Side-chain swaps in a minibinder against an archaeal NERD domain-containing protein

The target was a NERD domain-containing protein from Archaea.

Target sequence: MEPAEEYFQEYLNKHRIPFWFIQQDKKTFSKTVKQLNTKRPDFFILIPNIGFILVDIKDMEPLRKHKKFCIGFKETEKYNNLQKLFNMQVWYIISNKHTHYSTWYCMPASKARTYKHFQVKEDYYSIPVEDFTQLSTHEPIYNLLVK

Starting minibinder sequence: DRDRRLTFSEMRDFAKRKLSSDMSPRDRRRLSSFLRTIFFVFKVFGIKKVDKNDFLDFFRTFREQLS

Modelled complex:
Amino acid sequence: MEPAEEYFQEYLNKHRIPFWFIQQDKKTFSKTVKQLNTKRPDFFILIPNIGFILVDIKDMEPLRKHKKFCIGFKETEKYNNLQKLFNMQVWYIISNKHTHYSTWYCMPASKARTYKHFQVKEDYYSIPVEDFTQLSTHEPIYNLLVK
Amino acid sequence: DRDRRLTFSEMRDFAKRKLSSDMSPRDRRRLSSFLRTIFFVFKVFGIKKVDKNDFLDFFRTFREQLS
Repeated sequence: MEPAEEYFQEYLNKHRIPFWFIQQDKKTFSKTVKQLNTKRPDFFILIPNIGFILVDIKDMEPLRKHKKFCIGFKETEKYNNLQKLFNMQVWYIISNKHTHYSTWYCMPASKARTYKHFQVKEDYYSIPVEDFTQLSTHEPIYNLLVK
Repeated sequence: DRDRRLTFSEMRDFAKRKLSSDMSPRDRRRLSSFLRTIFFVFKVFGIKKVDKNDFLDFFRTFREQLS
């Protein structure tokens, strides 16, 4: 388990957010998941008074000179299919050693796919760090949905 | 050592026992949506029974949303 995933579980527990860590069930995925061109996210959570969301945690440093996170194109396509299947959002939530895992950089997969990439970059979106919603570990998760 | 997991029927029965029998039609629809969402997500990811503790955490949060 990557450090970002461990710290996110601690954050959810601290804020009393119920969750299921999906990766703990690493057995064979259902045929439905494979047939619908979808991907397994890391967490399924219920945010009080908001609803269910799915979360993909990334342990990732930004590109040094450009201050951008690289998000996979194919991965984002699979998460947008999953959003349609469940009628709920999938969020990317990123943290890293540079911030000592004290900051969550958050963006829904539906927003990530609005960024452009050229043919040479078709594998990745390079998204400015400043375009992510930032939460400190001391903020409640529902601030994600009101910022 | 006892691994307790719940089927959809068991989750529904548990929820009905813990909530008032005079629940409003709106709250009944919210409960149904809550249970169907959990079951569907777990089913898609290959889980046929839900861990009791995970369900209880979700259910507690759901109850706090009822008026």

All structures and binding effects described here were predicted by computation, and none was measured in a laboratory.

Candidate 1. F42N+D54G+F58Y was predicted to be very harmful relative to the starting design, and gave no reliable bound structure. Binder Phe42 had rested against target Trp20 and Phe44, while Asp54 only grazed the target. Binder Phe58 had covered a broad nonpolar patch formed by target Pro18, Phe19, Trp20, Phe44, Ile45, Leu46 and Phe52. An amide and a hydroxyl may have been costly to bury on these surfaces, and glycine may have loosened helix 3. The starting sequence remained the working design.

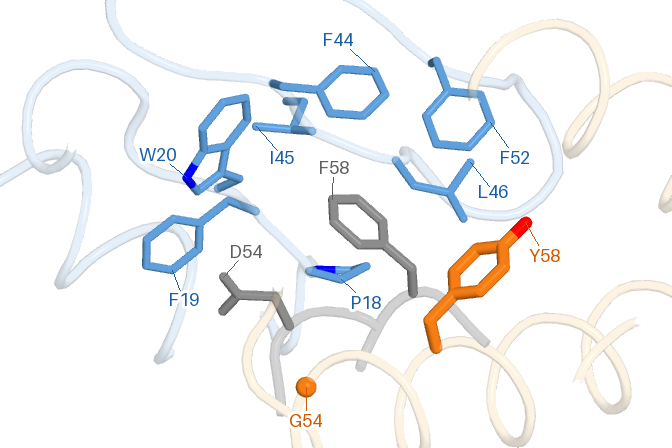
F58Y and D54G laid onto the earlier pose near target Pro18, Trp20, Phe44 and Phe52, with old side chains in gray, new ones in orange and target residues in blue. Only one of the repeated predictions is pictured each time, with dashes for its possible hydrogen bonds; the text goes by what most predictions agree on, which may be fewer bonds.

Candidate 2. F40K+F42M+F58M was expected to help. Binder Phe40 had lain against target Leu85 and Phe86; lysine kept the Phe86 contact and formed a hydrogen bond to the Leu85 backbone. Binder Met42 retained target Trp20 but not Phe44, and Met58 covered the same patch as the ring it replaced. Elsewhere, binder Thr37 reached target Phe44 and Ile38 left target Phe52, while target Trp20 exchanged binder Phe45 and Ile47 for Ile38 and Val50. The new hydrogen bond and the flexible, nonpolar methionines were both plausible sources of the gain. All three swaps entered the working design.

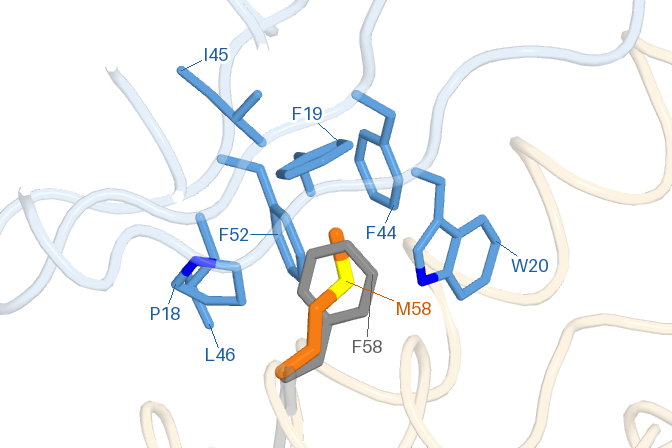
F58M beside target Pro18, Phe19, Trp20, Phe44, Ile45, Leu46 and Phe52.

Candidate 3. M11F+V50R was predicted to be harmful. Binder Met11 had brushed target Trp20, whereas phenylalanine found no lasting partner. In the binder loop, Val50 had sat against Trp20, but arginine only skimmed target Gln23. Binder Ile38 and Met42 also left Trp20, and Val44 left target Leu85. Although binder Val41 gained Trp20 and Ile38 gained target Phe44 and Phe52, the net loss of nonpolar cover on the tryptophan may have mattered more. Neither swap was kept.

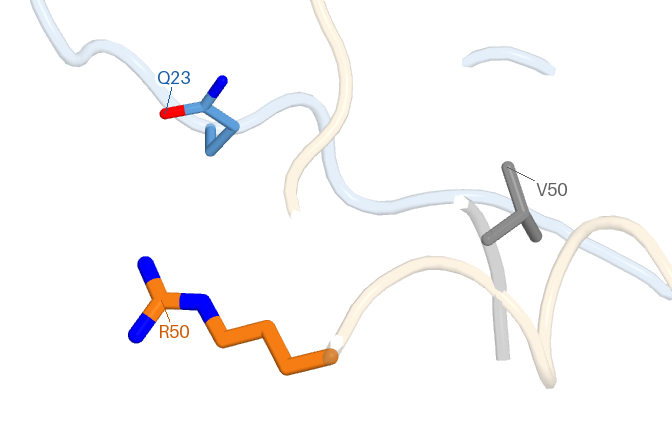
V50R near target Gln23, with the old binder laid onto the new pose.

Candidate 4. D54W+T61W was expected to hurt badly. Where binder Asp54 had made only glancing contact, tryptophan met target Phe19, Trp20 and Phe44 and hydrogen-bonded to the Phe19 backbone. Binder Trp61 kept the threonine's contacts with target Leu46 and Pro48 but lost Pro18. Binder Ile47 regained target Trp20, yet Ile38 lost it, and Met58 lost both Phe19 and Trp20. The bulky rings appeared to displace existing packing as they added their own, and the working design stayed as it was.

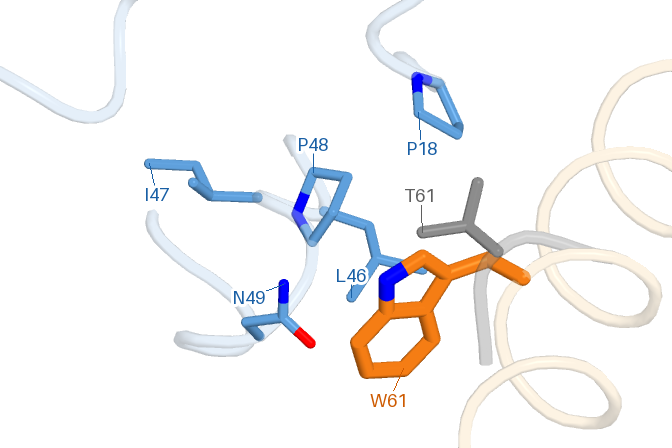
T61W beside target Pro18, Leu46, Ile47, Pro48 and Asn49.

Candidate 5. I38L+N53G was predicted to be helpful. Binder Ile38 had contacted target Trp20, and leucine extended this to Phe44 and Phe52. Binder Val41 also gained Trp20, while Met58 lost target Leu46. Leucine branches farther from the backbone than isoleucine and suits a helix better, which may have let it settle among the aromatic rings. Binder position 53 had no persistent target contact before or after, although an indirect effect of glycine could not be excluded. Both swaps were carried into the working design.

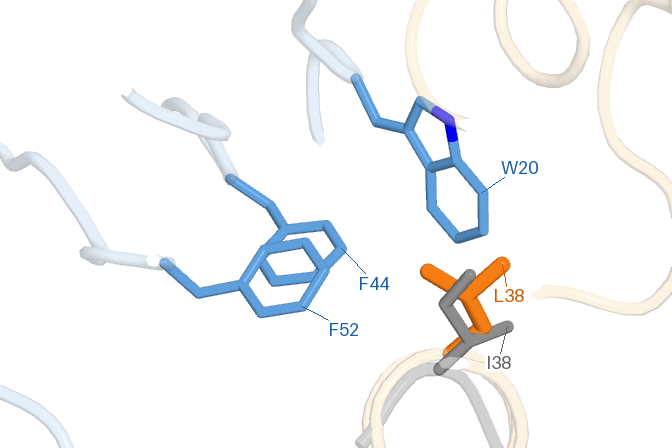
I38L beside target Trp20, Phe44 and Phe52.

Candidate 6. D57E+M58H was expected to hurt severely, leaving the binder without a dependable placement. Binder Asp57 had touched target Pro18, and Met58 had spanned the patch that included target Phe19, Trp20, Phe44 and Phe52. Glutamate preserved the charge and only lengthened the side chain, so the polar histidine ring on a nonpolar surface was the likelier cause. The pair was discarded.

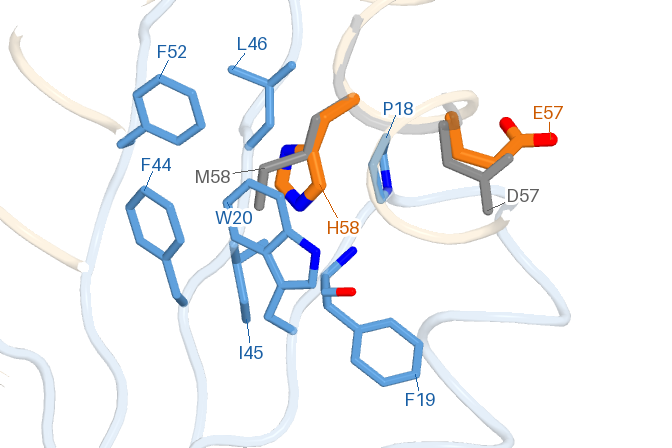
M58H and D57E near target Pro18, Trp20, Phe44 and Phe52.

Candidate 7. F34W+K40Y+Q65Y was predicted to be strongly harmful, and no credible complex emerged. In the working design, binder Phe34 met target Phe52, Lys40 hydrogen-bonded to the backbone of target Leu85, and Gln65 lay against target Asn49. Each swap introduced a bulkier side chain, and tyrosine removed the lysine's amino group. Crowding or loss of the hydrogen bond could have contributed, though the earlier Phe40 showed that a ring could fit at that position. None of the swaps was retained.

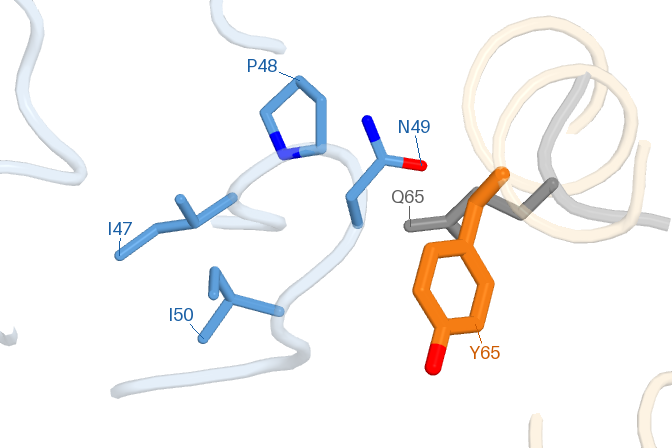
Q65Y laid onto the earlier pose near target Ile47, Pro48, Asn49 and Ile50.

Candidate 8. L38H+M42G+F62L was also expected to hurt greatly, with no trustworthy binding geometry. Binder Leu38 and Met42 had both covered target Trp20, with Leu38 reaching Phe44 and Phe52 as well, while binder Phe62 had only brushed target Leu46. Histidine brought polar atoms to this aromatic cluster, and glycine removed a side chain from the middle of helix 2. Together they probably stripped away central packing, and the candidate was set aside.

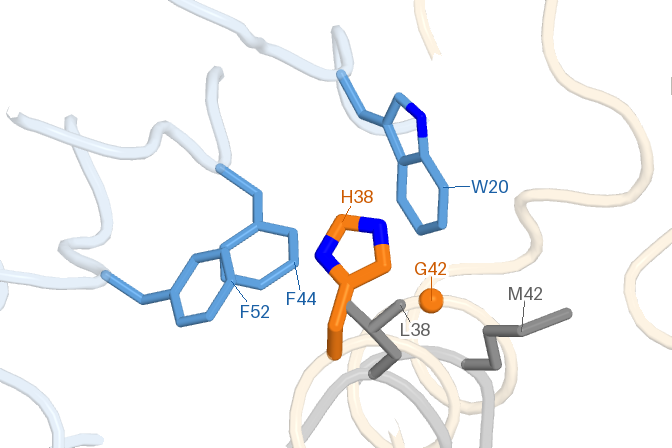
L38H and M42G beside target Trp20, Phe44 and Phe52.

Candidate 9. F45W+D54M was predicted to be very harmful. Binder Phe45 had occupied a pocket lined by target Ile22, Val33, Arg40, Pro41, Leu82 and Phe86; tryptophan kept all of these and added Phe29. Binder Met54 pressed on target Trp20, which aspartate had only grazed. Binder Val44 gained target Val33 and Ile47 gained Trp20, but Leu38 lost target Trp20, Phe44 and Phe52. The larger side chains may have shifted helix 2 enough to unseat the leucine. The working design was unchanged.

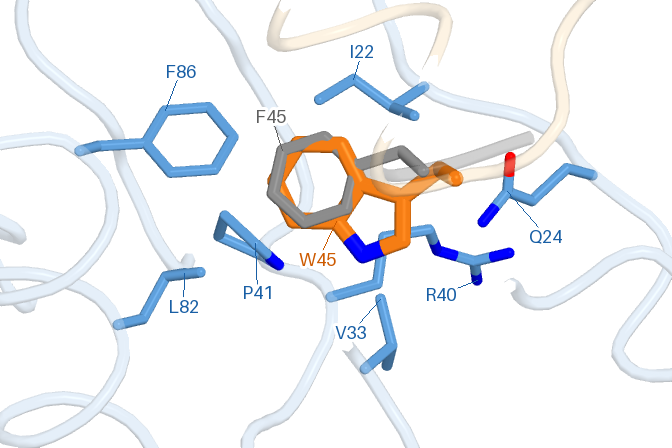
F45W among target Ile22, Val33, Arg40, Pro41, Leu82 and Phe86.

Candidate 10. V44L+T61K was expected to hurt substantially. Binder Leu44 kept the valine's backbone hydrogen bond to target Ser30 and its contacts with Leu85 and Phe86, trading Thr32 for Val33. Binder Lys61 abandoned target Leu46 and Pro48 and hydrogen-bonded to Asn13, which put its positive charge near target Arg16. Binder Glu64 gained a salt bridge to that arginine, but Leu38 lost target Phe44 and Phe52, and Lys40 lost its hydrogen bond to target Leu85. Charge repulsion and disturbed central packing seemed to outweigh the new polar contacts, and both swaps were dropped.

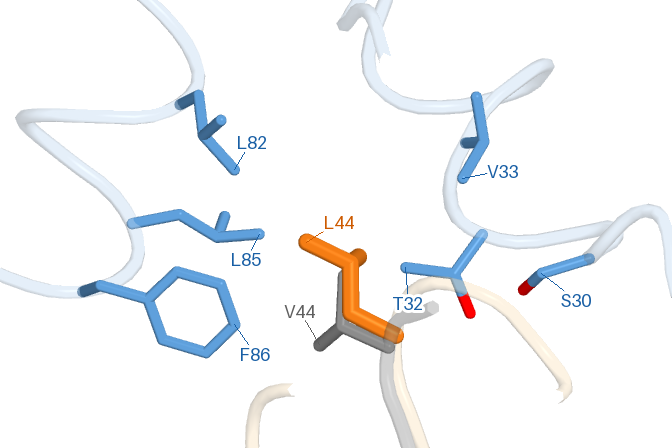
V44L beside target Ser30, Thr32, Val33, Leu85 and Phe86.

Candidate 11. F34L+F55Y was predicted to be highly harmful. Binder Leu34 still touched target Phe52, as the phenylalanine had, while Tyr55 lost the faint contact of Phe55 with target Trp20. Binder Leu38 also lost target Phe52, Lys40 no longer lay against target Leu85, and Val41 left Trp20. Small changes at the edge thus seemed to loosen helix 2 more widely, although the contacts did not fully explain so large a drop. Neither swap went forward.

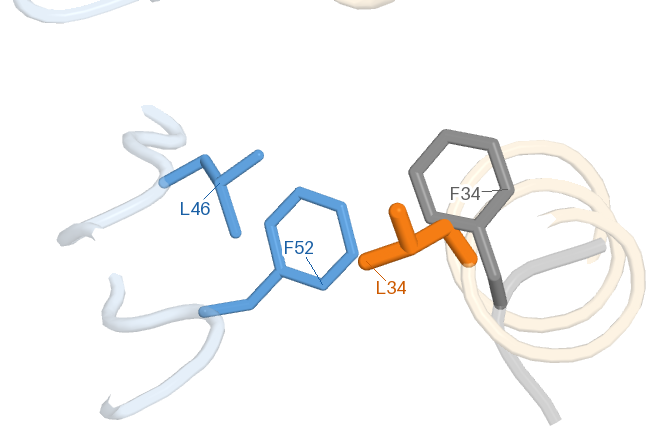
F34L beside target Leu46 and Phe52.

Candidate 12. M11P+F34T+V41I was expected to hurt severely, and the binder had no well-defined position on the target. Binder Met11 had been marginal at the interface, but proline could have broken helix 1. Threonine removed the binder ring that met target Phe52, and isoleucine added bulk where binder Val41 had fitted among target Trp20, Phe44 and Phe86. Any of these could have been responsible, and none was adopted.

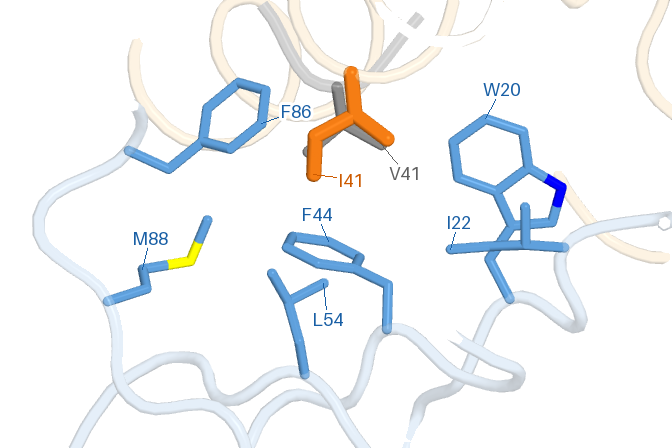
V41I among target Trp20, Ile22, Phe44, Leu54, Phe86 and Met88.

Candidate 13. F34V+R60K was predicted to be very harmful and yielded no convincing bound arrangement. Binder Arg60 had made no sustained target contact, and lysine conserved its charge. Suspicion therefore fell on binder position 34, where valine offered a much smaller surface to target Phe52 and was less suited to a helix. The working design kept both original residues.

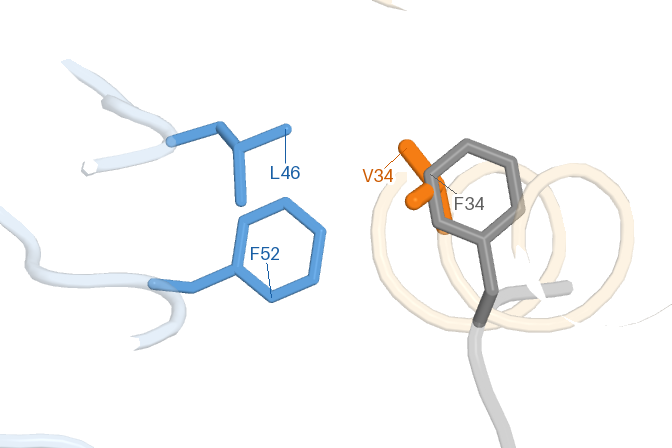
F34V near target Leu46 and Phe52.

Candidate 14. F14Y+S21P+F39R was predicted to be harmless, performing about as well as the working design. None of these binder positions had a stable target contact before or after the swaps, which probably explained why an added hydroxyl, a loop proline and a new charge were tolerated. With no clear gain, the swaps were not taken up.

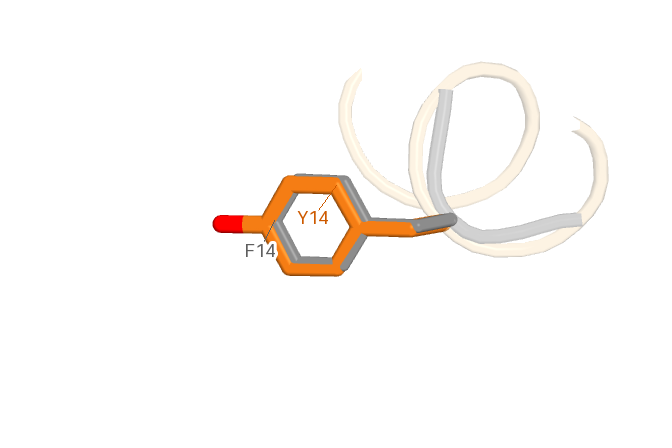
F14Y, with no target residue close enough to be drawn.

Candidate 15. L38M+M58Q was expected to hurt badly, and its placement on the target was unreliable. Binder Leu38 and Met58 had shared target Trp20, Phe44 and Phe52. Methionine kept position 38 nonpolar, though without leucine's branched shape. Glutamine resembled methionine in length but ended in an amide, whose burial at position 58 was the more probable liability. The working design was retained.

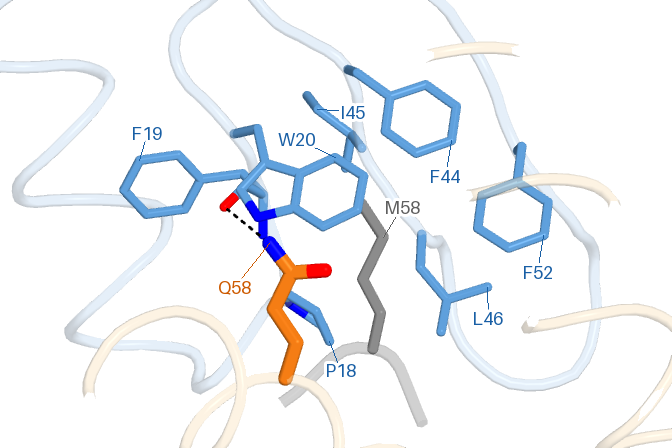
M58Q beside target Pro18, Phe19, Trp20, Phe44 and Phe52.

Candidate 16. L38Q+M42Q+V44I was predicted to be strongly harmful, again without a dependable complex. Binder Leu38 and Met42 had shielded target Trp20, and Val44 had sat against target Thr32, Leu85 and Phe86. Isoleucine was a modest enlargement, whereas the glutamines placed amides on neighboring helical turns facing aromatic rings, which likely cost more. The swaps were rejected.

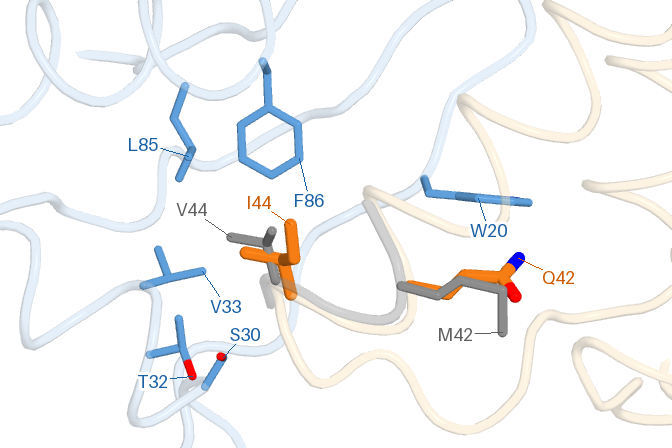
V44I and M42Q near target Trp20, Ser30, Thr32, Val33, Leu85 and Phe86.

The best design overall was candidate 5, which carried I38L+F40K+F42M+N53G+F58M. It was predicted to bind far better than the starting design, and its interface was modelled with confidence.

Final sequence: DRDRRLTFSEMRDFAKRKLSSDMSPRDRRRLSSFLRTLFKVMKVFGIKKVDKGDFLDMFRTFREQLS

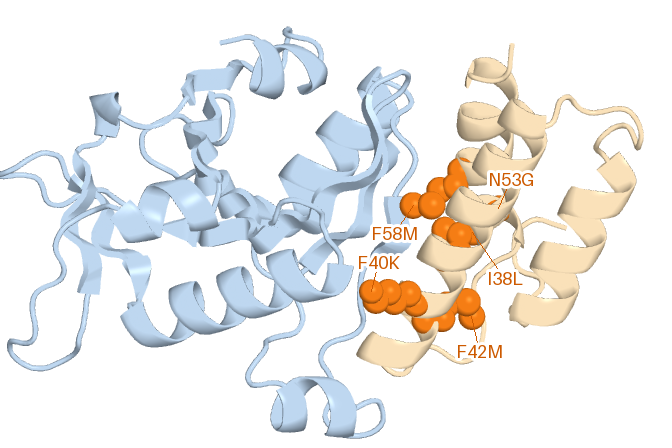
The whole final complex, with the target in pale blue, the binder in pale orange and the side chains that differ from the start as orange spheres.

The predictions favored a mainly nonpolar face on binder helices 2 and 3, centered on target Trp20, Phe44 and Phe52. Binder Leu38, Val41 and Met58 carried this center, with Thr37 alongside, Met42 and Val50 covering target Trp20, and Phe34 meeting target Phe52. Binder Phe45 filled the neighboring pocket by target Ile22, Pro41 and Phe86, flanked by the compact Val44. Polar side chains suited the rim, where binder Lys40 bonded to the backbone of target Leu85, Asp57 and Thr61 bordered target Pro18, and Gln65 met target Asn49.

Because swaps were always made in groups, the preferences at individual positions remained inferences. The predictions disfavored polar groups or glycine at binder positions 38, 42 and 58, every tested replacement of Phe34, larger side chains at 41, 44, 45, 54 and 61, and arginine at 50. Added contacts were not expected to help when they came at the expense of packing on the target's aromatic cluster.